Side-chain edits in an antibody Fv against a Streptomyces BON domain-containing protein

The target, possibly one domain of this protein from an unclassified Streptomyces, had the sequence: MTLYVTVATSVRSAMRNAPAHAARIASLLPGEWTARVASSEGDITLAVRGETVRPEEAREVVTAALEDPALEGWSVRDVRRLTD

The starting heavy and light variable domains were: VH: QVQLVQSGAEVKKPGSSVKVSCKASGGVFSYFAYGWVRQAPGQGLEWVGSVSLYYDTTNYARKFQGRVTITADKSSNIAYMELTSLRFEDTAVYYCAREVKLPNPGVPGVVSYVMVVWGQGTTVTVSS VL: QSALTQPPSASGSPGQSVTISCTGTYNDIGAGNFVSWYQQHAGKVPKLMIFEVSNRRSGVPDRFSGSKSGNTASLTVSGLQAEDEADYYCSSTTSNKYYFVFGGGTKLTVL

Structure prediction before any mutation:
């Protein structure tokens, strides 16, 4: 199952560091999750794959990762399921 | 944002017990750890113990082993610290703090946590 | 469990630099442990300032810097200002188990 988690910020200094922040978020996710990250101005998109990953769980896990003090200013905006 | 709100001040007699509560609002309660830190008047910060809700583990500073019990109620988002056999030197402000696990530093057996969000503190006074 | 050792006090005049040391054991600092620094103004709750040895929390001025060598971590406050007057605590998580340790604290006075 693949979920797309969008993490966003309006803080300018966080926008400038989006690639480094994307790498840090990925490092905080459970090891059994396969995550690909892409970043642009103000947004980070996580493509999360896992055997039993649910949208609510993905939101909770990523929300928890964003409590990392290096990631202040980021929040989960959206979680989308890839439908067949 | 996460906020931690602690129970009110307590005045206790020597030999009694105290149970302090710490209610978390916001965030994912069950994915984190909660630490308890005390500060006696005019003194420094002293770690009492922590509970990890993700791993269902509890760790106590050796000084408090046998007198402290730290628990959490996932359904109400409240962490608790109970200290028994109170002594005059247990008079302190007791803080709860939400612990965040940082990325490992890449050294085997080394983990890192920081206390990012602190409660307002609960004053416990032990007096006869 | 041992406390980390800090000088009980430090002082400087406005605009000067002050360095506060934090010394622990191999298992508390030297094994590659991350060190954090907390600031506490009188009557206030502690506040995380520095994490991962040298990373500043958002909103912390760049005149606060952290470093580590061997079993000793250091907090340097440059361009000292009146509002920097506070107690400063170092902390780490031990390498052989999940335990927090704090330093004894340093009272920083701005003259």
């Amino acid at each position: 199952m693949t979920l797309y988690v969008t993490v966003a910020t309006s803080v300018r200094s966080a926008m400038r560091n989006a690639p480094a922040h994307a790498a840090r978020i990925a490092s905080l996710l459970p090891g059994e999750w396969t995550a690909r990250v892409a970043s642009s101005e103000g947004d980070i998109t996580l493509a999360v794959r896992g055997e039993t990953v649910r949208p609510e769980e993905a939101r909770e896990v990523v929300t928890a990762a964003l409590e990392d003090p290096a990631l202040e200013g980021w929040s989960v905006r959206d979680v989308r399921r890839l439908t067949d | 944002q996460v906020q931690l709100v602690q129970s009110g001040a307590e005045v206790k007699k020597p030999g009694s017990s105290v149970k302090v509560s710490c209610k978390a609002s916001g965030g994912v309660f069950s994915y984190f750890a909660y630490g308890w830190v005390r500060q006696a008047p005019g003194q420094g910060l002293e770690w009492v113990g922590s509970v990890s809700l993700y791993y269902d583990t509890t760790n106590y500073a050796r000084k408090f082993q046998g007198r402290v019990t730290i628990t959490a109620d996932k359904s109400s988002n409240i962490a608790y610290m109970e200290l028994t056999s109170l002594r005059f030197e247990d008079t302190a402000v007791y803080y709860c703090a939400r612990e965040v696990k940082l990325p490992n530093p890449g050294v085997p057996g080394v983990v890192s946590y920081v206390m990012v969000v602190w409660g307002q503190g609960t004053t416990v006074t032990v007096s006869s | 469990q041992s406390a980390l050792t800090q000088p009980p006090s430090a002082s400087g005049s406005p605009g000067q630099s002050v360095t506060i040391s934090c010394t622990g054991t191999y298992n508390d600092i030297g094994a590659g442990n991350f060190v954090s620094w907390y600031q506490q103004h009188a009557g206030k709750v502690p506040k995380l300032m520095i994490f991962e040895v040298s990373n500043r929390r958002s909103g912390v001025p760049d005149r606060f810097s952290g470093s580590k060598s061997g079993n000793t971590a250091s907090l340097t406050v440059s361009g000292l200002q009146a509002e920097d007057e506070a107690d400063y605590y170092c902390s780490s998580t031990t390498s052989n188990k999940y335990y927090f340790v704090f330093g004894g604290g340093t009272k920083l006075t701005v003259l």

The site combined helical target residues (Arg24, Leu28, Glu60, Val61, Ala64 and Glu67) with a loop bearing Pro69, Ala70 and Glu72. Heavy CDR-H1 lay along the Glu60 to Glu67 helix, CDR-H3 reached from Glu67 and Pro69 to Arg24 and Leu28, and light CDR-L2 met Arg24 and Glu72. Numbering runs sequentially along each chain, without an antibody numbering scheme.

All structures were modeled, so every effect on binding is a prediction rather than a measurement. Each step was compared with the template, the best design up to that point.

Step 1. Heavy p.Arg98Lys was predicted to be neutral. Both side chains formed a salt bridge with target Glu67, suggesting that either positive group could serve this CDR-H3 position. The template kept Arg98.

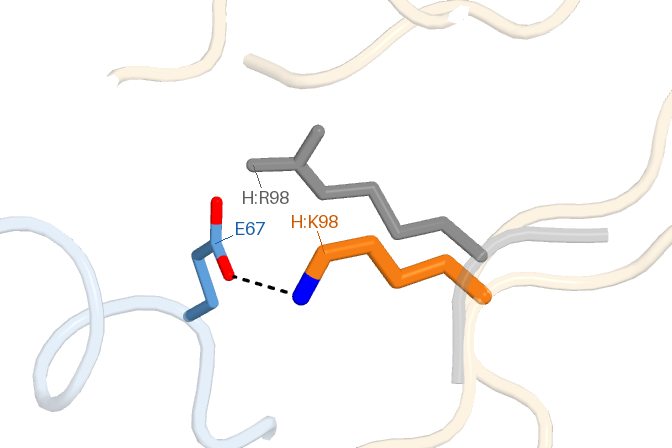
Heavy p.Arg98Lys beside target Glu67, with the old side chain gray, the new one orange and the target blue. The close-ups each come from a single predicted structure, whose polar contacts are dashed; only those that persist from model to model count as bonds in the text.

Step 2. Heavy p.Val28Thr + p.Tyr31Trp, both in CDR-H1, left predicted binding about the same. Threonine touched target Glu60 as the similarly shaped valine had. Tyr31 had rested against target Val61 and Ala64, whereas tryptophan contacted Val61 and Glu60 and hydrogen-bonded to the latter. The new bond may have been offset by the lost Ala64 contact. Neither edit was kept.

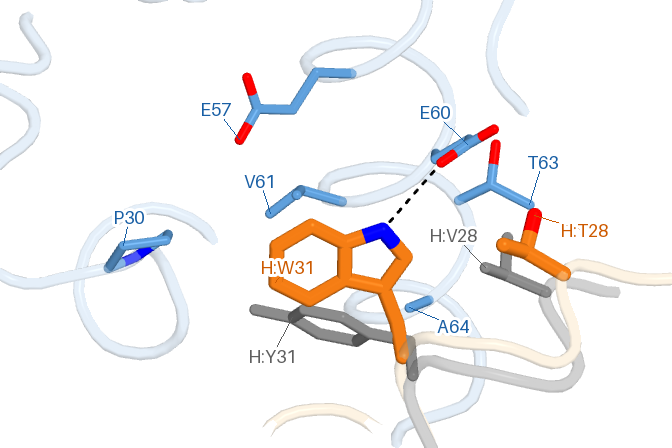
Heavy p.Val28Thr + p.Tyr31Trp with target Glu60, Val61, Thr63 and Ala64.

Step 3. The variant with light p.Glu52Tyr + p.Ser58Asn was expected to be a weaker binder and was set aside. In the template, Glu52 formed a salt bridge with target Arg24, and Ser58 lay against target Glu72 with a backbone hydrogen bond. The variant could not be placed reliably. Tyrosine lacks the charge to pair with Arg24, but the effects of the two edits could not be separated.

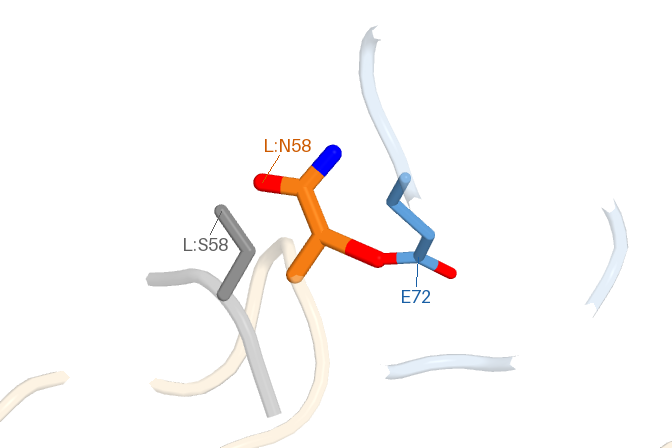
Light p.Ser58Asn beside target Glu72.

Step 4. On its own, light p.Glu52Trp was predicted to be deleterious. It put a bulky, uncharged ring in place of the carboxylate paired with target Arg24. The resulting binding geometry was uncertain, but loss of the salt bridge was a plausible cause. Glu52 stayed.

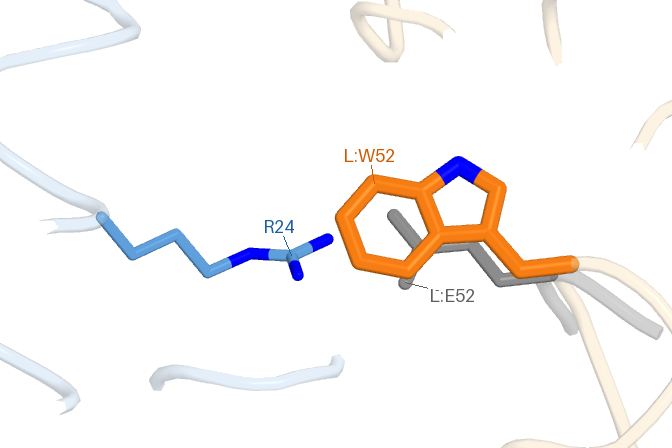
Light p.Glu52Trp near target Arg24, with the variant laid onto the template's pose.

Step 5. Heavy p.Leu102Phe was expected to give a weaker binder and was discarded. This CDR-H3 leucine made a nonpolar contact with target Pro69. Phenylalanine is also hydrophobic, but its larger, flat ring may have fitted poorly; no dependable model of the complex was available to confirm this.

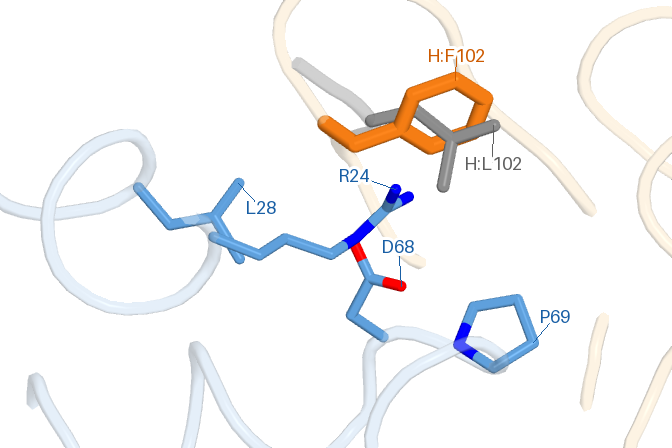
Heavy p.Leu102Phe with target Arg24, Leu28, Asp68 and Pro69, the variant laid onto the template's pose.

Step 6. The prediction for heavy p.Lys101Pro was deleterious, so lysine remained. Lys101 only grazed target Leu28, a contact that explained little, and the variant's placement was uncertain. Proline removes a charge and restricts the backbone, which may have disturbed the shape of CDR-H3.

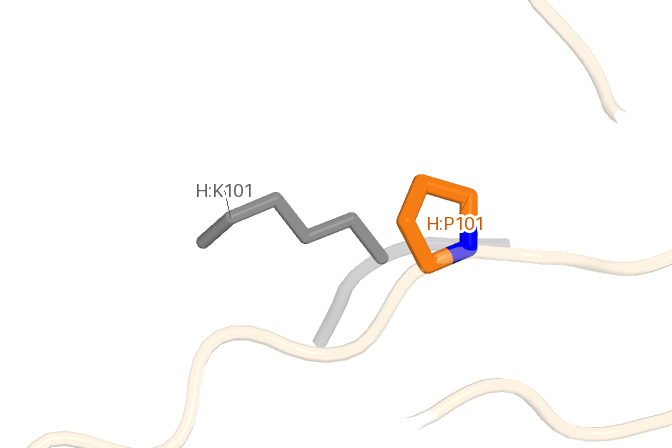
Heavy p.Lys101Pro, with no target residue close enough to be drawn.

Step 7. Light p.Glu52Lys yielded a variant expected to be a weaker binder, and it was dropped. Although no reliable pose emerged, the charge reversal would replace the attraction to target Arg24 with likely repulsion.

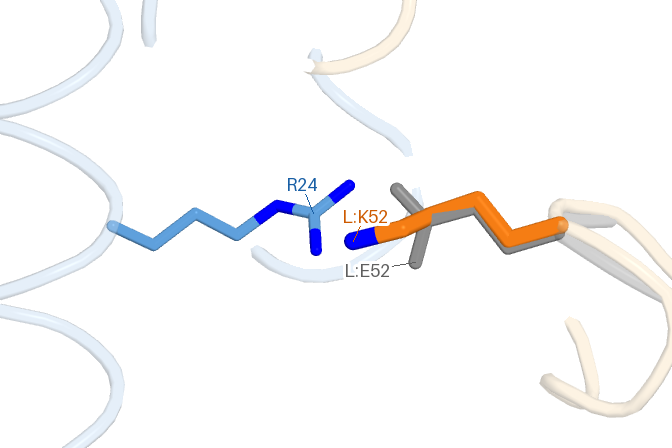
Light p.Glu52Lys near target Arg24, with the variant laid onto the template's pose.

Step 8. Light p.Glu52Arg was likewise predicted to be deleterious, again without a well-defined complex. Aromatic and basic replacements alike had removed the negative charge facing target Arg24, which pointed to the salt bridge as the feature that mattered. The template retained glutamate.

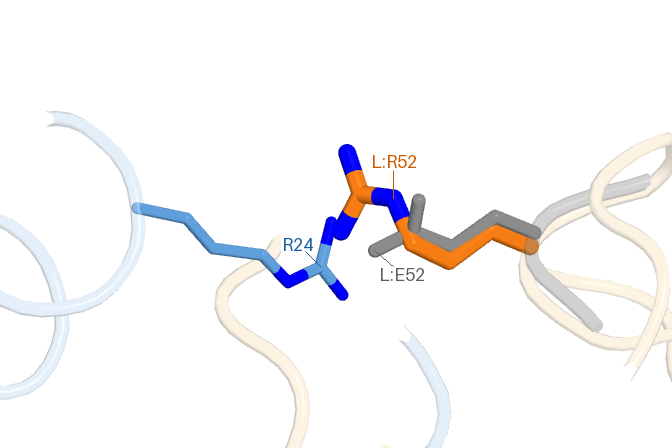
Light p.Glu52Arg near target Arg24, with the variant laid onto the template's pose.

Step 9. With heavy p.Pro103Tyr, the Fv was expected to be a weaker binder. Proline had nestled against target Arg24 and Leu28, while the position of tyrosine remained uncertain. The compact ring may have both fitted this surface and stiffened CDR-H3, and it was retained.

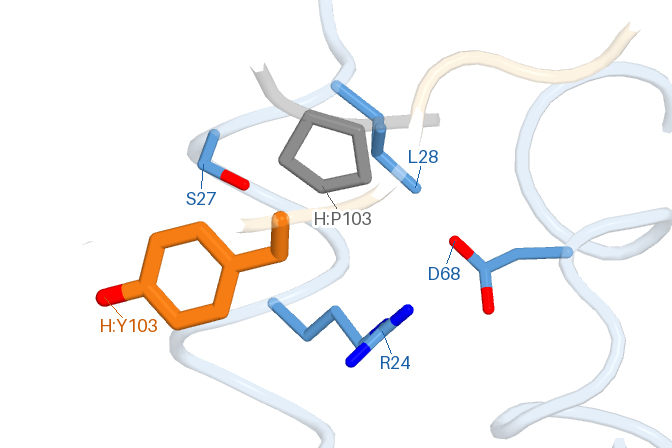
Heavy p.Pro103Tyr with target Arg24, Ser27, Leu28 and Asp68.

Step 10. Heavy p.Phe32His was predicted to be beneficial and entered the template. Histidine preserved this CDR-H1 position's packing against target Ala64 and Glu67 and added a hydrogen bond to Glu67. A ring able to donate such a bond probably suited the acidic neighbor better than a purely nonpolar one. Elsewhere, heavy Val28 reached target Thr63 and light Ser58 gained a hydrogen bond to target Glu72, while light Leu48 lost contact with target Pro69.

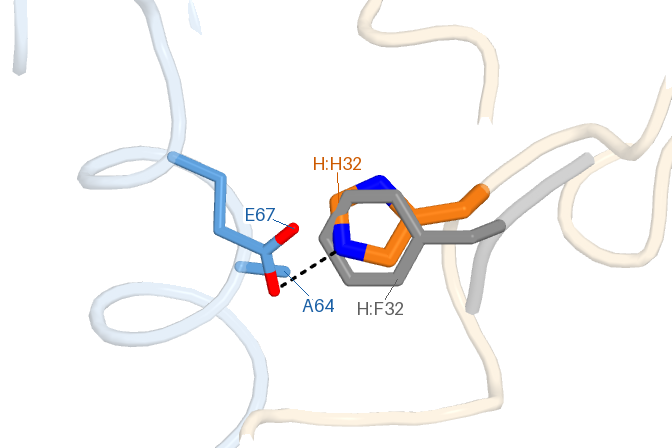
Heavy p.Phe32His with target Ala64 and Glu67.

Step 11. Heavy p.Leu102Ile was predicted to be strongly deleterious and was rejected. Leucine had touched target Pro69, but its isomer gave no trustworthy pose, so contacts could not account for the size of the effect. Isoleucine branches closer to the backbone, suggesting that shape mattered here beyond hydrophobicity.

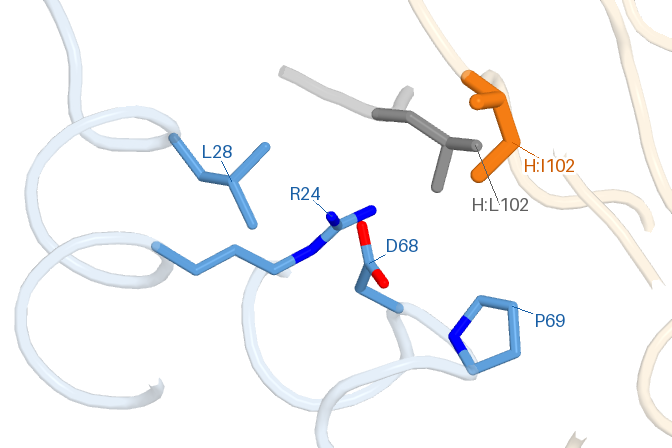
Heavy p.Leu102Ile with target Arg24, Leu28, Asp68 and Pro69.

Step 12. Combining heavy p.Leu102Glu + light p.Ser58His produced an Fv expected to be a weaker binder. Glu102 gave up leucine's contact with target Pro69 and merely brushed target Leu28. His58 lay against target Glu72 without serine's hydrogen bond. Either loss could have been responsible. Gains elsewhere evidently did not compensate: heavy Val28 made a backbone hydrogen bond to target Glu67, heavy Tyr31 touched target Ala64, and light Leu48 regained target Pro69. The template was unchanged.

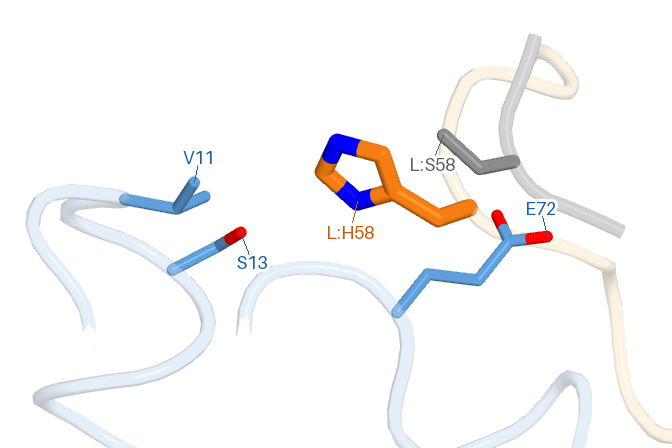
Light p.Ser58His with target Val11, Ser13 and Glu72.

Step 13. Heavy p.Gly27Lys + p.Tyr31Leu was expected to make a stronger binder, and both CDR-H1 edits were carried forward. Gly27 had skimmed target Glu67; lysine made faint contact with target Glu56 and Glu60, where a positive charge could be favorable. In this template Tyr31 rested on target Val61, whereas leucine spread across Glu60, Val61 and Ala64, perhaps fitting the helix face more closely. Heavy Val28 also reached Ala64, light Leu48 returned to target Pro69, and light Ser58 traded its hydrogen bond to target Glu72 for a backbone one. Neither edit could be credited alone.

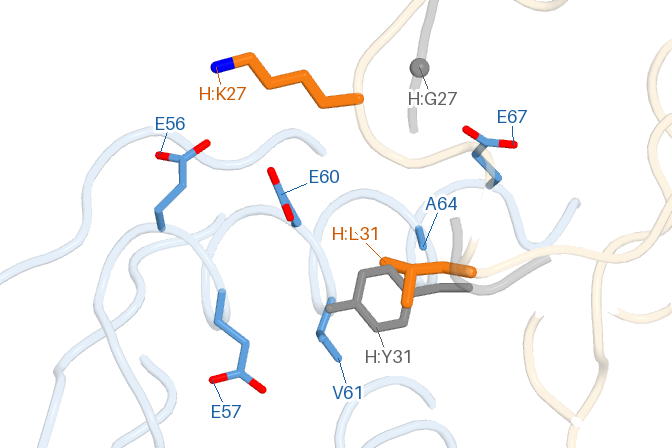
Heavy p.Gly27Lys + p.Tyr31Leu with target Glu56, Glu60, Val61, Ala64 and Glu67.

Step 14. The variant carrying heavy p.Lys27Tyr was expected to be a much weaker binder, so Lys27 stayed. Tyrosine made no lasting target contact where lysine had approached Glu56 and Glu60, and heavy Val28 lost target Ala64. These small changes did not fully explain so large a decline, although lost electrostatic attraction or poorly accommodated bulk may have contributed.

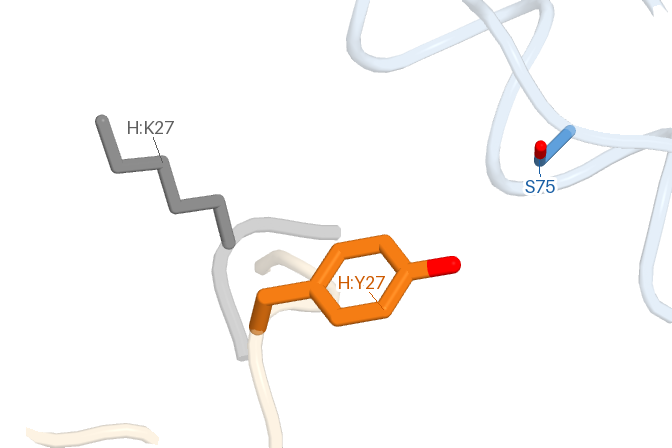
Heavy p.Lys27Tyr with target Ser75, the old binder laid onto the new pose.

Step 15. Heavy p.Lys101Arg was predicted to be beneficial and became part of the template. Lysine had made only glancing contact with target Leu28 and Asp68. Arginine settled against Leu28 and hydrogen-bonded to its backbone, probably helped by the reach and multiple donors of its guanidinium group. The gain came even though heavy Leu102 lost its contact with target Pro69.

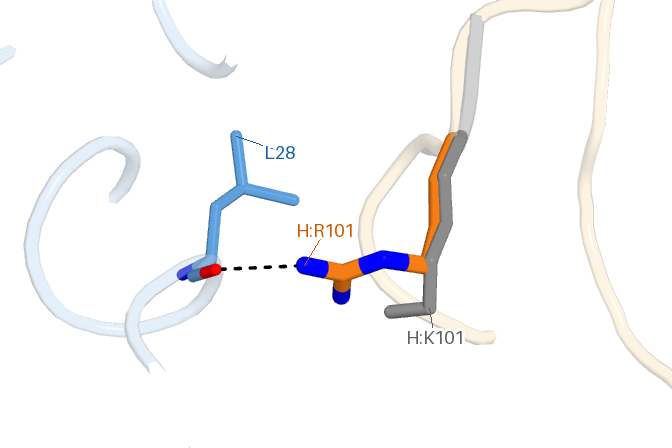
Heavy p.Lys101Arg beside target Leu28.

The best design carried heavy p.Gly27Lys + p.Tyr31Leu + p.Phe32His + p.Lys101Arg and the original light chain. Its interface was modeled with confidence, and it was expected to be a far stronger binder than the starting Fv.

Its sequences were: VH: QVQLVQSGAEVKKPGSSVKVSCKASGKVFSLHAYGWVRQAPGQGLEWVGSVSLYYDTTNYARKFQGRVTITADKSSNIAYMELTSLRFEDTAVYYCAREVRLPNPGVPGVVSYVMVVWGQGTTVTVSS VL: QSALTQPPSASGSPGQSVTISCTGTYNDIGAGNFVSWYQQHAGKVPKLMIFEVSNRRSGVPDRFSGSKSGNTASLTVSGLQAEDEADYYCSSTTSNKYYFVFGGGTKLTVL

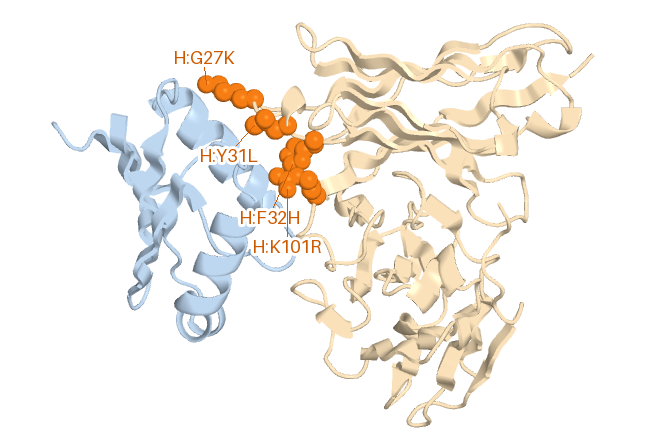
The final complex, with the target pale blue, the binder pale orange and side chains that differ from the start as orange spheres.

Along the target's Glu60 to Glu67 helix, the predictions favored aliphatic packing from heavy Val28 and Leu31, the latter introduced together with Lys27 near the acidic residues. Target Glu67 was best served by a hydrogen-bonding ring at heavy 32 and a positive side chain, arginine or lysine, at heavy 98. Target Leu28 suited heavy Arg101 at its backbone and compact heavy Pro103 alongside. Heavy 102 favored leucine, which finally rested against target Asp68.

Target Arg24 called for the negative charge of light Glu52. Target Glu72 was held by a salt bridge from light Arg57 and hydrogen bonds from light Ser58, while heavy Val114, heavy Val116 and light Phe51 covered target Pro69; of these, only Ser58 was varied, and never alone. The predictions argued against aromatic or basic residues at light 52, tyrosine at heavy 27 or 103, proline at heavy 101, and phenylalanine or especially isoleucine at heavy 102.